Designing an antibody Fv against an OmpR family regulator

We start with an antibody Fv set against a DNA-binding response regulator of the OmpR family from Alphaproteobacteria.

The target, possibly a single domain of the protein: MKRILLVEDEILISLNSSMLLEDEGFAVDVAFNGEQGLDLALARSPDLIVTDYMMPRMDGLTFIMEARARGVTVPILLTTSMPEKGLSETYRGGHDAYLAKPYNAEQLLALVRRLLG

The starting design: VH: QVQLVQSGAEVKKPGASVKVSCKASGYTFTDYYMHWVRQAPGQGLEWMGYIHLEDGNAKYAQNFQDRVTMTRDTSISTAYMELSRLRSDDTAVYYCARDGGGGSDYNAFDYWGQGTTVTVSS VL: DIVMSQSPSSLSASVGDRVTITCKSSQSLYYLYSKKNALAWYQQKPGKSPKLLIYWASTRASGVPDRFSGSGSGTDFTLTISSLQPEDFATYYCQQDYVGITFGQGTKLEIK

The two are predicted to dock like this:
Amino acid sequence: MKRILLVEDEILISLNSSMLLEDEGFAVDVAFNGEQGLDLALARSPDLIVTDYMMPRMDGLTFIMEARARGVTVPILLTTSMPEKGLSETYRGGHDAYLAKPYNAEQLLALVRRLLG
Amino acid sequence: QVQLVQSGAEVKKPGASVKVSCKASGYTFTDYYMHWVRQAPGQGLEWMGYIHLEDGNAKYAQNFQDRVTMTRDTSISTAYMELSRLRSDDTAVYYCARDGGGGSDYNAFDYWGQGTTVTVSS
Amino acid sequence: DIVMSQSPSSLSASVGDRVTITCKSSQSLYYLYSKKNALAWYQQKPGKSPKLLIYWASTRASGVPDRFSGSGSGTDFTLTISSLQPEDFATYYCQQDYVGITFGQGTKLEIK
């Protein structure tokens, strides 16, 4: 069973996405900001990380960079309403795929299956 | 000198809407998040949500998800909170509060507006 | 939601006293790898907006006097005022931001 870490600070989006992924046979751990995301990425050893960008505390780009610096190598899907070319100049990459908001279940699942496959 | 100056007091009937403004000065408006917090008379503090001022993306507390809208106008460094379908238990002081966000060292809500009293009565 | 319970609800004290106010969360606020707690303290005087005192459980905000200190970790937190001054009589709130944001119900500190 593949394990997905979902990092999303909006509770309704987090609930809907985790239920969708669980219905597809994945185990899902949920973090509500980048700080929790980092704790779970290092403690739970997920097979895939799905993270939002715009979060208070530790944003998704900072989370990705910190996780990579600590040796997390699994695929990372970045979701955001921001254009991919508009990401911070200090961000040195680290995500493996990008999904613009708004997106539907089919778009999310297609990318998740591709990244795990 | 950081300041957050809010719009004046409002008296509303049940079912109406209210829009509160929060004008920022003394810092780079779009480097921060803006939160809204309310306080009913004699009660504690209740968080309503935040807006990321650069891109306008907002997140709301579950209790308010259906009724609150947070927006901003970056050209005048002003954040807005609109609460619709008002009830008498929405009577409160409404505060805006600045949050440093995830890109720098966080320091909680370091500056607050002076508050806007909203009274909802028949 | 994470419930924040403050104790006591009110407290009478004299200028010069040492006071402690406690805050208990319904779940841990501790970030294991960052080694930080998602906990802040605010002071509010009647008719005024809240003022930040402490964040990350123990870090004093800029301009806050040394007599204010925060301690604790996980679920149990304390605000200490080592020697009360006349301007310290106010209501104090703890606040978590581990999951969403919630405040304690407040502790009113009154002059004896």

Every structure here is computed, and every effect on binding comes from a calculated score rather than an experiment. Numbering is sequential along each chain. Binder residues are marked VH or VL, and all others belong to the target.

VH lies against target loops, with VH Tyr33 on Met55 and Pro56, VH Tyr50 hydrogen-bonded to Asp9, and VH Tyr106 against Arg57. VL Asp97 forms a salt bridge with that arginine, while the first VL loop follows the helix bearing Glu35, Gln36, Asp39 and Leu42.

What happens with alanine in place of VH Tyr33 and leucine in place of VL Tyr33? The design scores far below the start, which remains the running best. The two rings covered Met55 and Pro56, and Asp39 and Leu42, respectively. Lost packing is a plausible cause, but the edited Fv cannot be placed reliably.

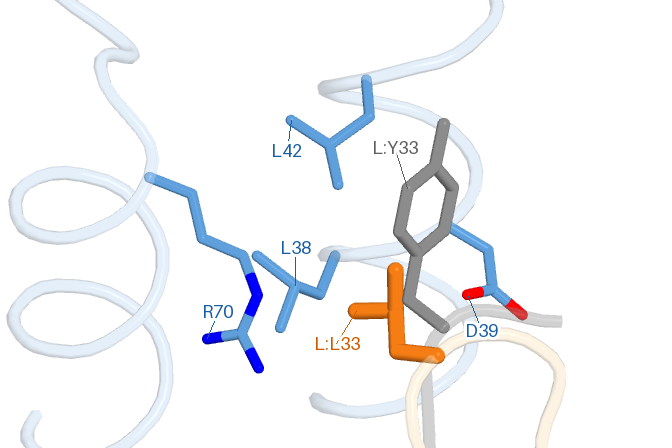
Leucine in place of VL Tyr33 near Asp39 and Leu42, with the old side chain gray, the new one orange and target residues blue. The close-ups each come from a single predicted structure, whose polar contacts are dashed; the text follows the consensus of the predictions, so the two can differ.

How about glycine in place of VH Asp99 and aspartate in place of VH Tyr106? The pair is predicted to be very harmful. VH Asp99 only grazed Pro56, whereas the tyrosine lay against Arg57, a common pairing of ring and cation. Without a trustworthy structure, we cannot say what replaces those contacts.

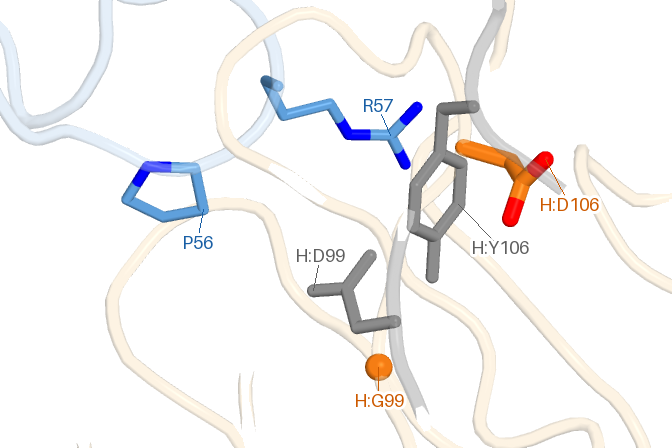
Aspartate in place of VH Tyr106 and glycine in place of VH Asp99, with Pro56 and Arg57.

What of valine in place of VH Asp99 and arginine in place of VL Leu32? This scores far below the running best. The leucine bonded to Asp39 through its backbone, which arginine could also do in principle. The modelled placement is too uncertain to explain the drop.

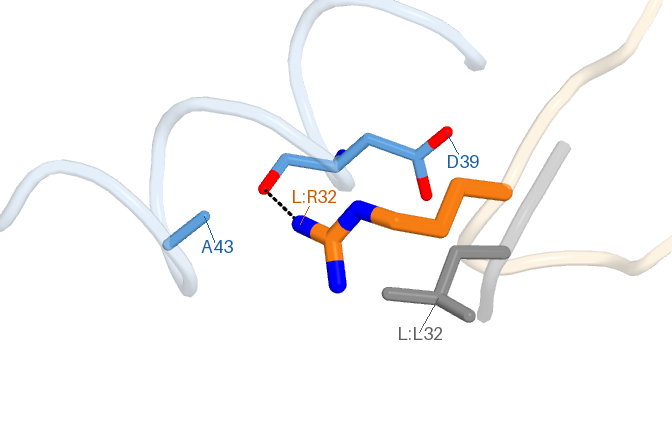
Arginine in place of VL Leu32, with Asp39 and Ala43.

How does methionine in place of VL Tyr33 fare? It scores above the start and becomes the running best. The backbone bond to Asp39 survives, as does packing against Asp39 and Leu42, and methionine also reaches Leu38. A flexible, nonpolar side chain probably fits these helix leucines better than a rigid ring.

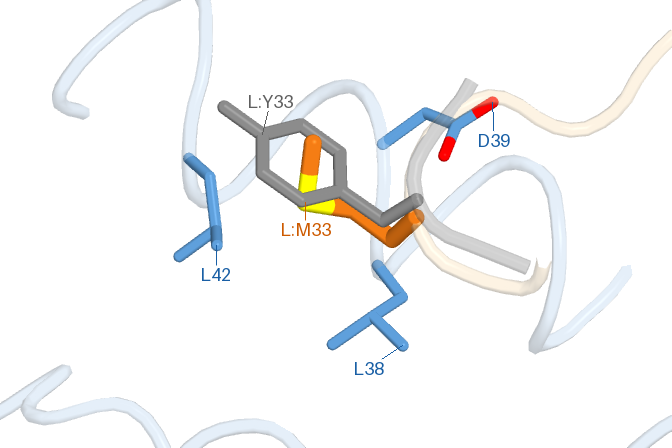
Methionine in place of VL Tyr33, with Leu38, Asp39 and Leu42.

What follows from alanine in place of VH Asp55, phenylalanine in place of VL Tyr31 and glutamine in place of VL Val99? Together they are predicted to be helpful, and all are carried forward. Alanine exchanges the aspartate's hydrogen bond to Ser81 for contact with Met54 and Met82. Phenylalanine gives up a bond to Asn33 but stays on Glu35 and Gln36 and touches Arg57. Glutamine keeps the contact with Phe32 and adds a hydrogen bond to Gln36. Removing a charge beside two methionines may help, though no edit can be credited alone.

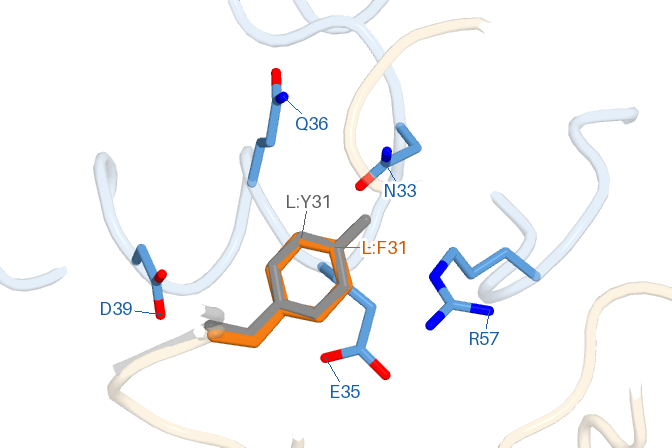
Phenylalanine in place of VL Tyr31, with Asn33, Glu35, Gln36 and Arg57.

And phenylalanine in place of VH Tyr33, with asparagine in place of VH Lys59? This design scores above the running best and succeeds it. The ring loses its hydrogen bond to the Met55 backbone but now covers Met54 as well as Met55 and Pro56. Asparagine trades the lysine's salt bridges with Glu8 and Asp9 for a bond to the Asp9 backbone. Exposed salt bridges often contribute little because water competes for the charges, which may be the case here.

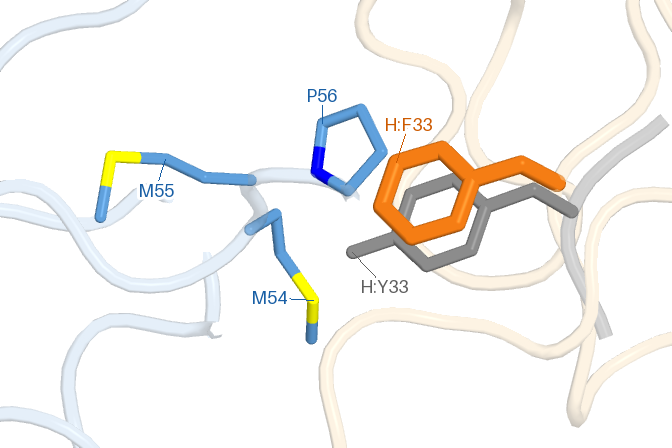
Phenylalanine in place of VH Tyr33, with Met54, Met55 and Pro56.

What does arginine in place of VL Trp56 do? It is predicted to be harmless but brings no clear gain, so tryptophan stays. Neither side chain holds a steady contact with the target. A salt bridge appears between VL Lys36 and Glu35 without evident benefit.

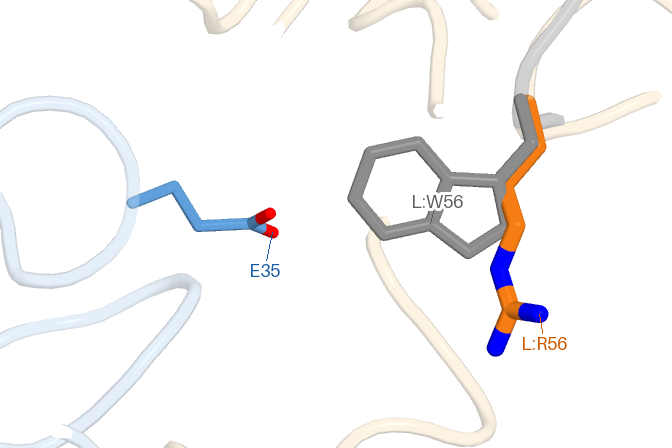
Arginine in place of VL Trp56, with Glu35.

What if we put aspartate in place of both VH Phe33 and VH Gly103, and tyrosine in place of VL Phe31? The result scores far below the running best. VH Asp33 abandons the methionines and scarcely reaches Pro56, while VH Asp103 finds no lasting partner. The tyrosine regains its bond to Asn33, but VL Gln99 loses its bond to Gln36. A short, charged side chain probably suits the nonpolar patch poorly.

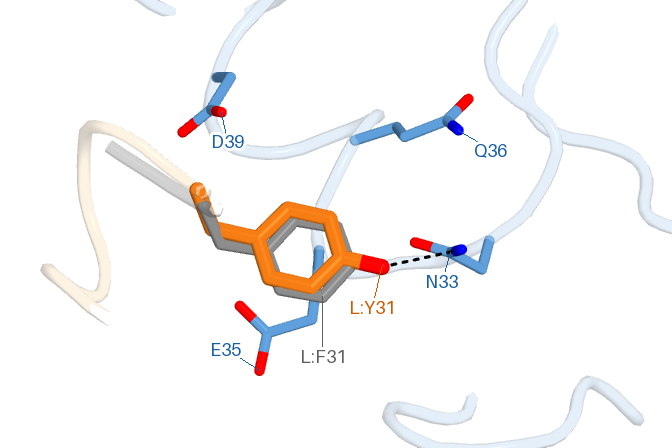
Tyrosine in place of VL Phe31, with Asn33, Glu35 and Gln36.

How do tryptophan in place of VH Tyr50, serine in place of VH Asp99 and glutamate in place of VL Ser34 fare? They are predicted to be very harmful. Tryptophan still touches Pro56 but only rests against Asp9, without the hydrogen bond. Serine loses the salt bridge that VH Asp99 makes with Arg57 in the running best. Glutamate turns a hydrogen bond with Glu35 into a meeting of like charges. Any of these could contribute.

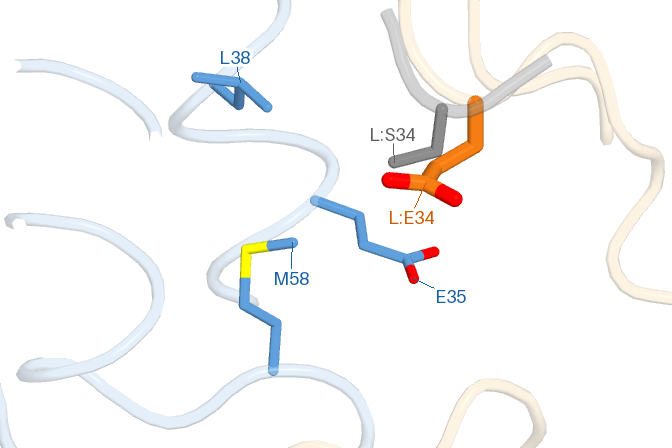
Glutamate in place of VL Ser34, with Glu35, Leu38 and Met58.

What about asparagine in place of VH Gly102? It scores about level with the running best and is not kept. Glycine's backbone bond to the Asp59 backbone gives way to a glancing contact, suggesting that this bond is dispensable.

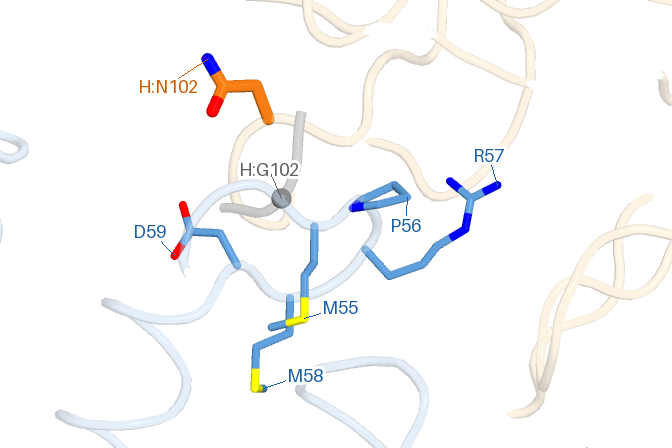
Asparagine in place of VH Gly102, with the target loop from Met55 to Asp59.

Where do phenylalanine in place of VH His52 and tyrosine in place of VH Ala55 take us? The design scores below the running best. The new rings touch Met54 and Met82, respectively, just as their predecessors did, while VH Glu54 loses contact with Met82. The added bulk finds no new partner and may displace the loop.

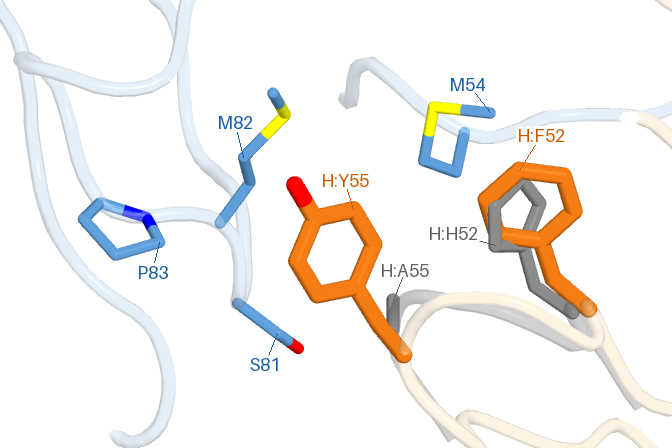
Tyrosine in place of VH Ala55 and phenylalanine in place of VH His52, with Met54 and Met82.

What would you expect from tyrosine in place of VL Phe31, glutamate in place of VL Asp97 and phenylalanine in place of VL Tyr98? The set is predicted to be harmful. Tyrosine bonds to Asn33 and glutamate preserves the Arg57 salt bridge. VL Phe98 keeps the backbone bond to Asn33 but loses that to Gln36. A subtle loop shift might be responsible, though the contacts explain little.

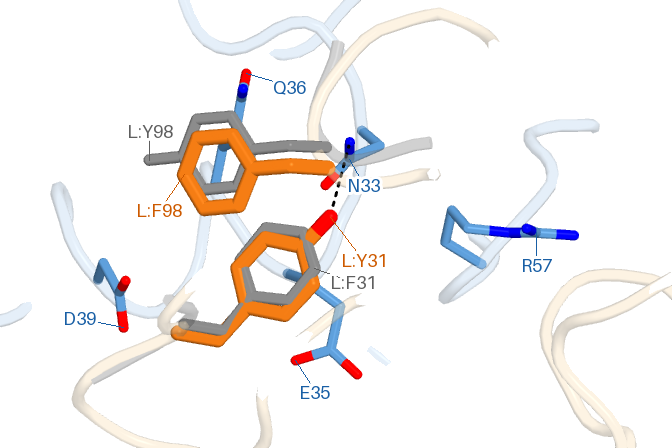
Tyrosine in place of VL Phe31 and phenylalanine in place of VL Tyr98, with Asn33, Glu35 and Gln36.

And asparagine in place of VH Tyr50, isoleucine in place of VH Gly102 and valine in place of VL Gln99? This scores far below the running best. The old residues hydrogen-bonded to Asp9, Asp59 and Gln36, respectively, and the tyrosine also covered Pro56. No dependable arrangement emerges for the new complex, so the cause stays open.

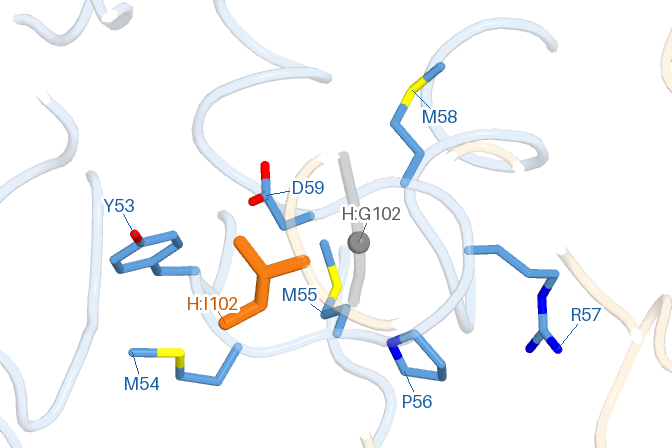
Isoleucine in place of VH Gly102, with target residues Tyr53 to Asp59.

What comes of glycine in place of VH Asn57, asparagine in place of VH Asp99 and alanine in place of VH Tyr106? They are predicted to be harmful. VH Asn57 had little contact to lose. The target's Arg57, however, loses both its salt bridge to VH and the ring beside it, which seems the likelier cost.

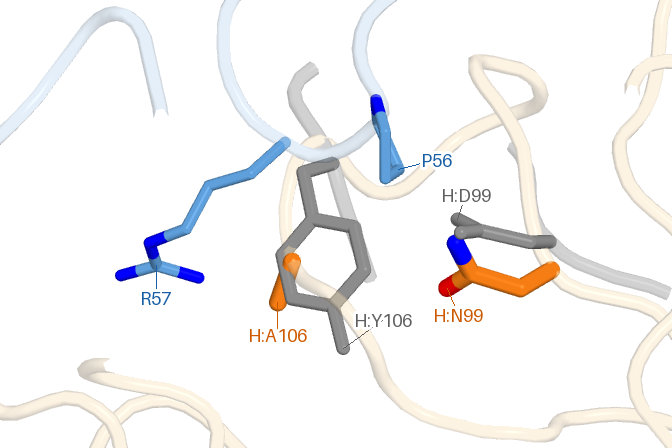
Asparagine in place of VH Asp99 and alanine in place of VH Tyr106, with Pro56 and Arg57.

How does leucine in place of VH Phe33 compare? It scores below the running best. Leucine retains Pro56 but misses Met54 and Met55. Because this edit stands alone, we can infer that being nonpolar is not enough here and that the ring's reach matters.

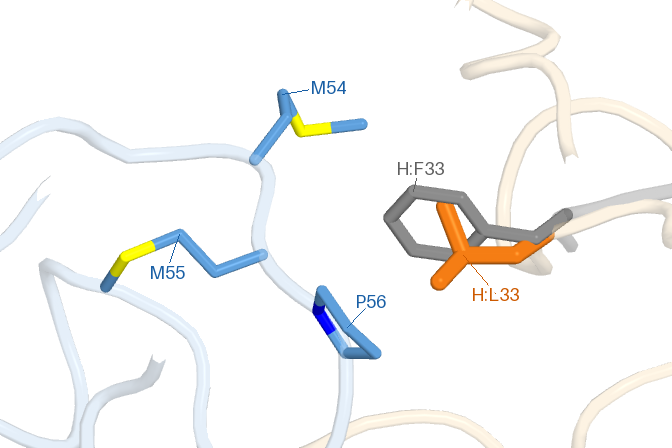
Leucine in place of VH Phe33, with Met54, Met55 and Pro56.

What happens with phenylalanine in place of VH Asn57, alanine in place of VL Ser34 and isoleucine in place of VL Gln99? The design scores far below the running best. The new ring reaches Met54, but VH Phe33 loses it, and the VL edits remove hydrogen bonds to Glu35 and Gln36. Contacts gained elsewhere, with Asp9, Asn33 and Asp39, apparently cannot compensate.

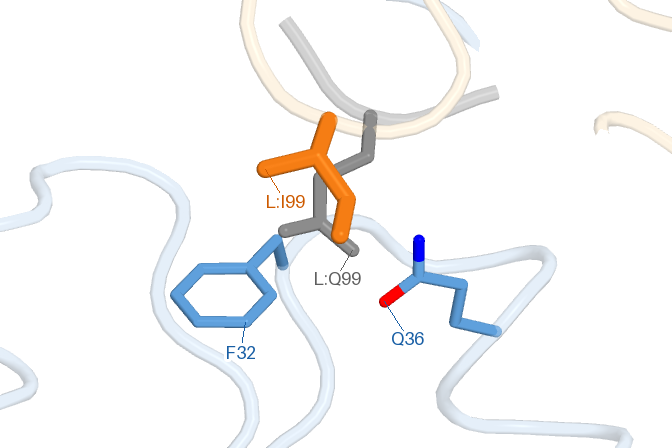
Isoleucine in place of VL Gln99, with Phe32 and Gln36.

The best design overall carries VH Phe33, VH Ala55, VH Asn59, VL Phe31, VL Met33 and VL Gln99. It scores far above the start, and its interface is predicted with moderate confidence.

Its sequence: VH: QVQLVQSGAEVKKPGASVKVSCKASGYTFTDYFMHWVRQAPGQGLEWMGYIHLEAGNANYAQNFQDRVTMTRDTSISTAYMELSRLRSDDTAVYYCARDGGGGSDYNAFDYWGQGTTVTVSS VL: DIVMSQSPSSLSASVGDRVTITCKSSQSLYFLMSKKNALAWYQQKPGKSPKLLIYWASTRASGVPDRFSGSGSGTDFTLTISSLQPEDFATYYCQQDYQGITFGQGTKLEIK

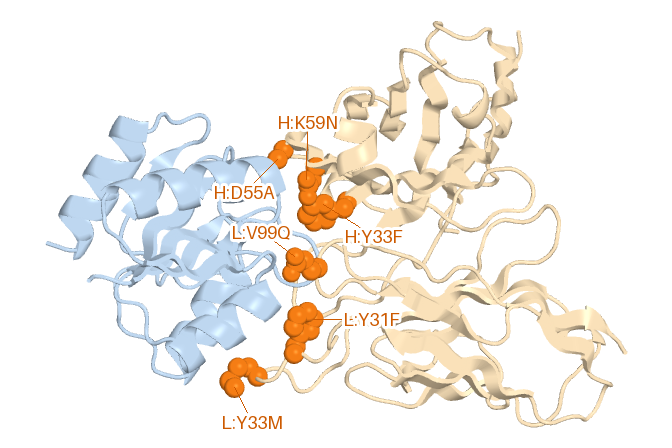
The whole final complex, with the target pale blue, the binder pale orange and side chains that differ from the start as orange spheres.

So what does this target want? The clearest predictions, from single edits, favor methionine over tyrosine at VL 33, against Leu38 and Leu42, and phenylalanine over leucine at VH 33, across Met54, Met55 and Pro56.

Less directly, they favor a small nonpolar residue at VH 55 beside Met82, a neutral amide at VH 59 and phenylalanine at VL 31. They also favor keeping partners for the target's polar groups: VH Tyr50 for Asp9, VL Ser34 for Glu35, VL Gln99 for Gln36, and VH Asp99, VL Asp97 and VH Tyr106 around Arg57. These preferences rest on combined edits and are less certain. With the same caution, the predictions argue against a small or charged residue at VH 33, extra bulk at VH 52 and VH 55 together, an acid facing Glu35, and stripping Arg57 of its partners.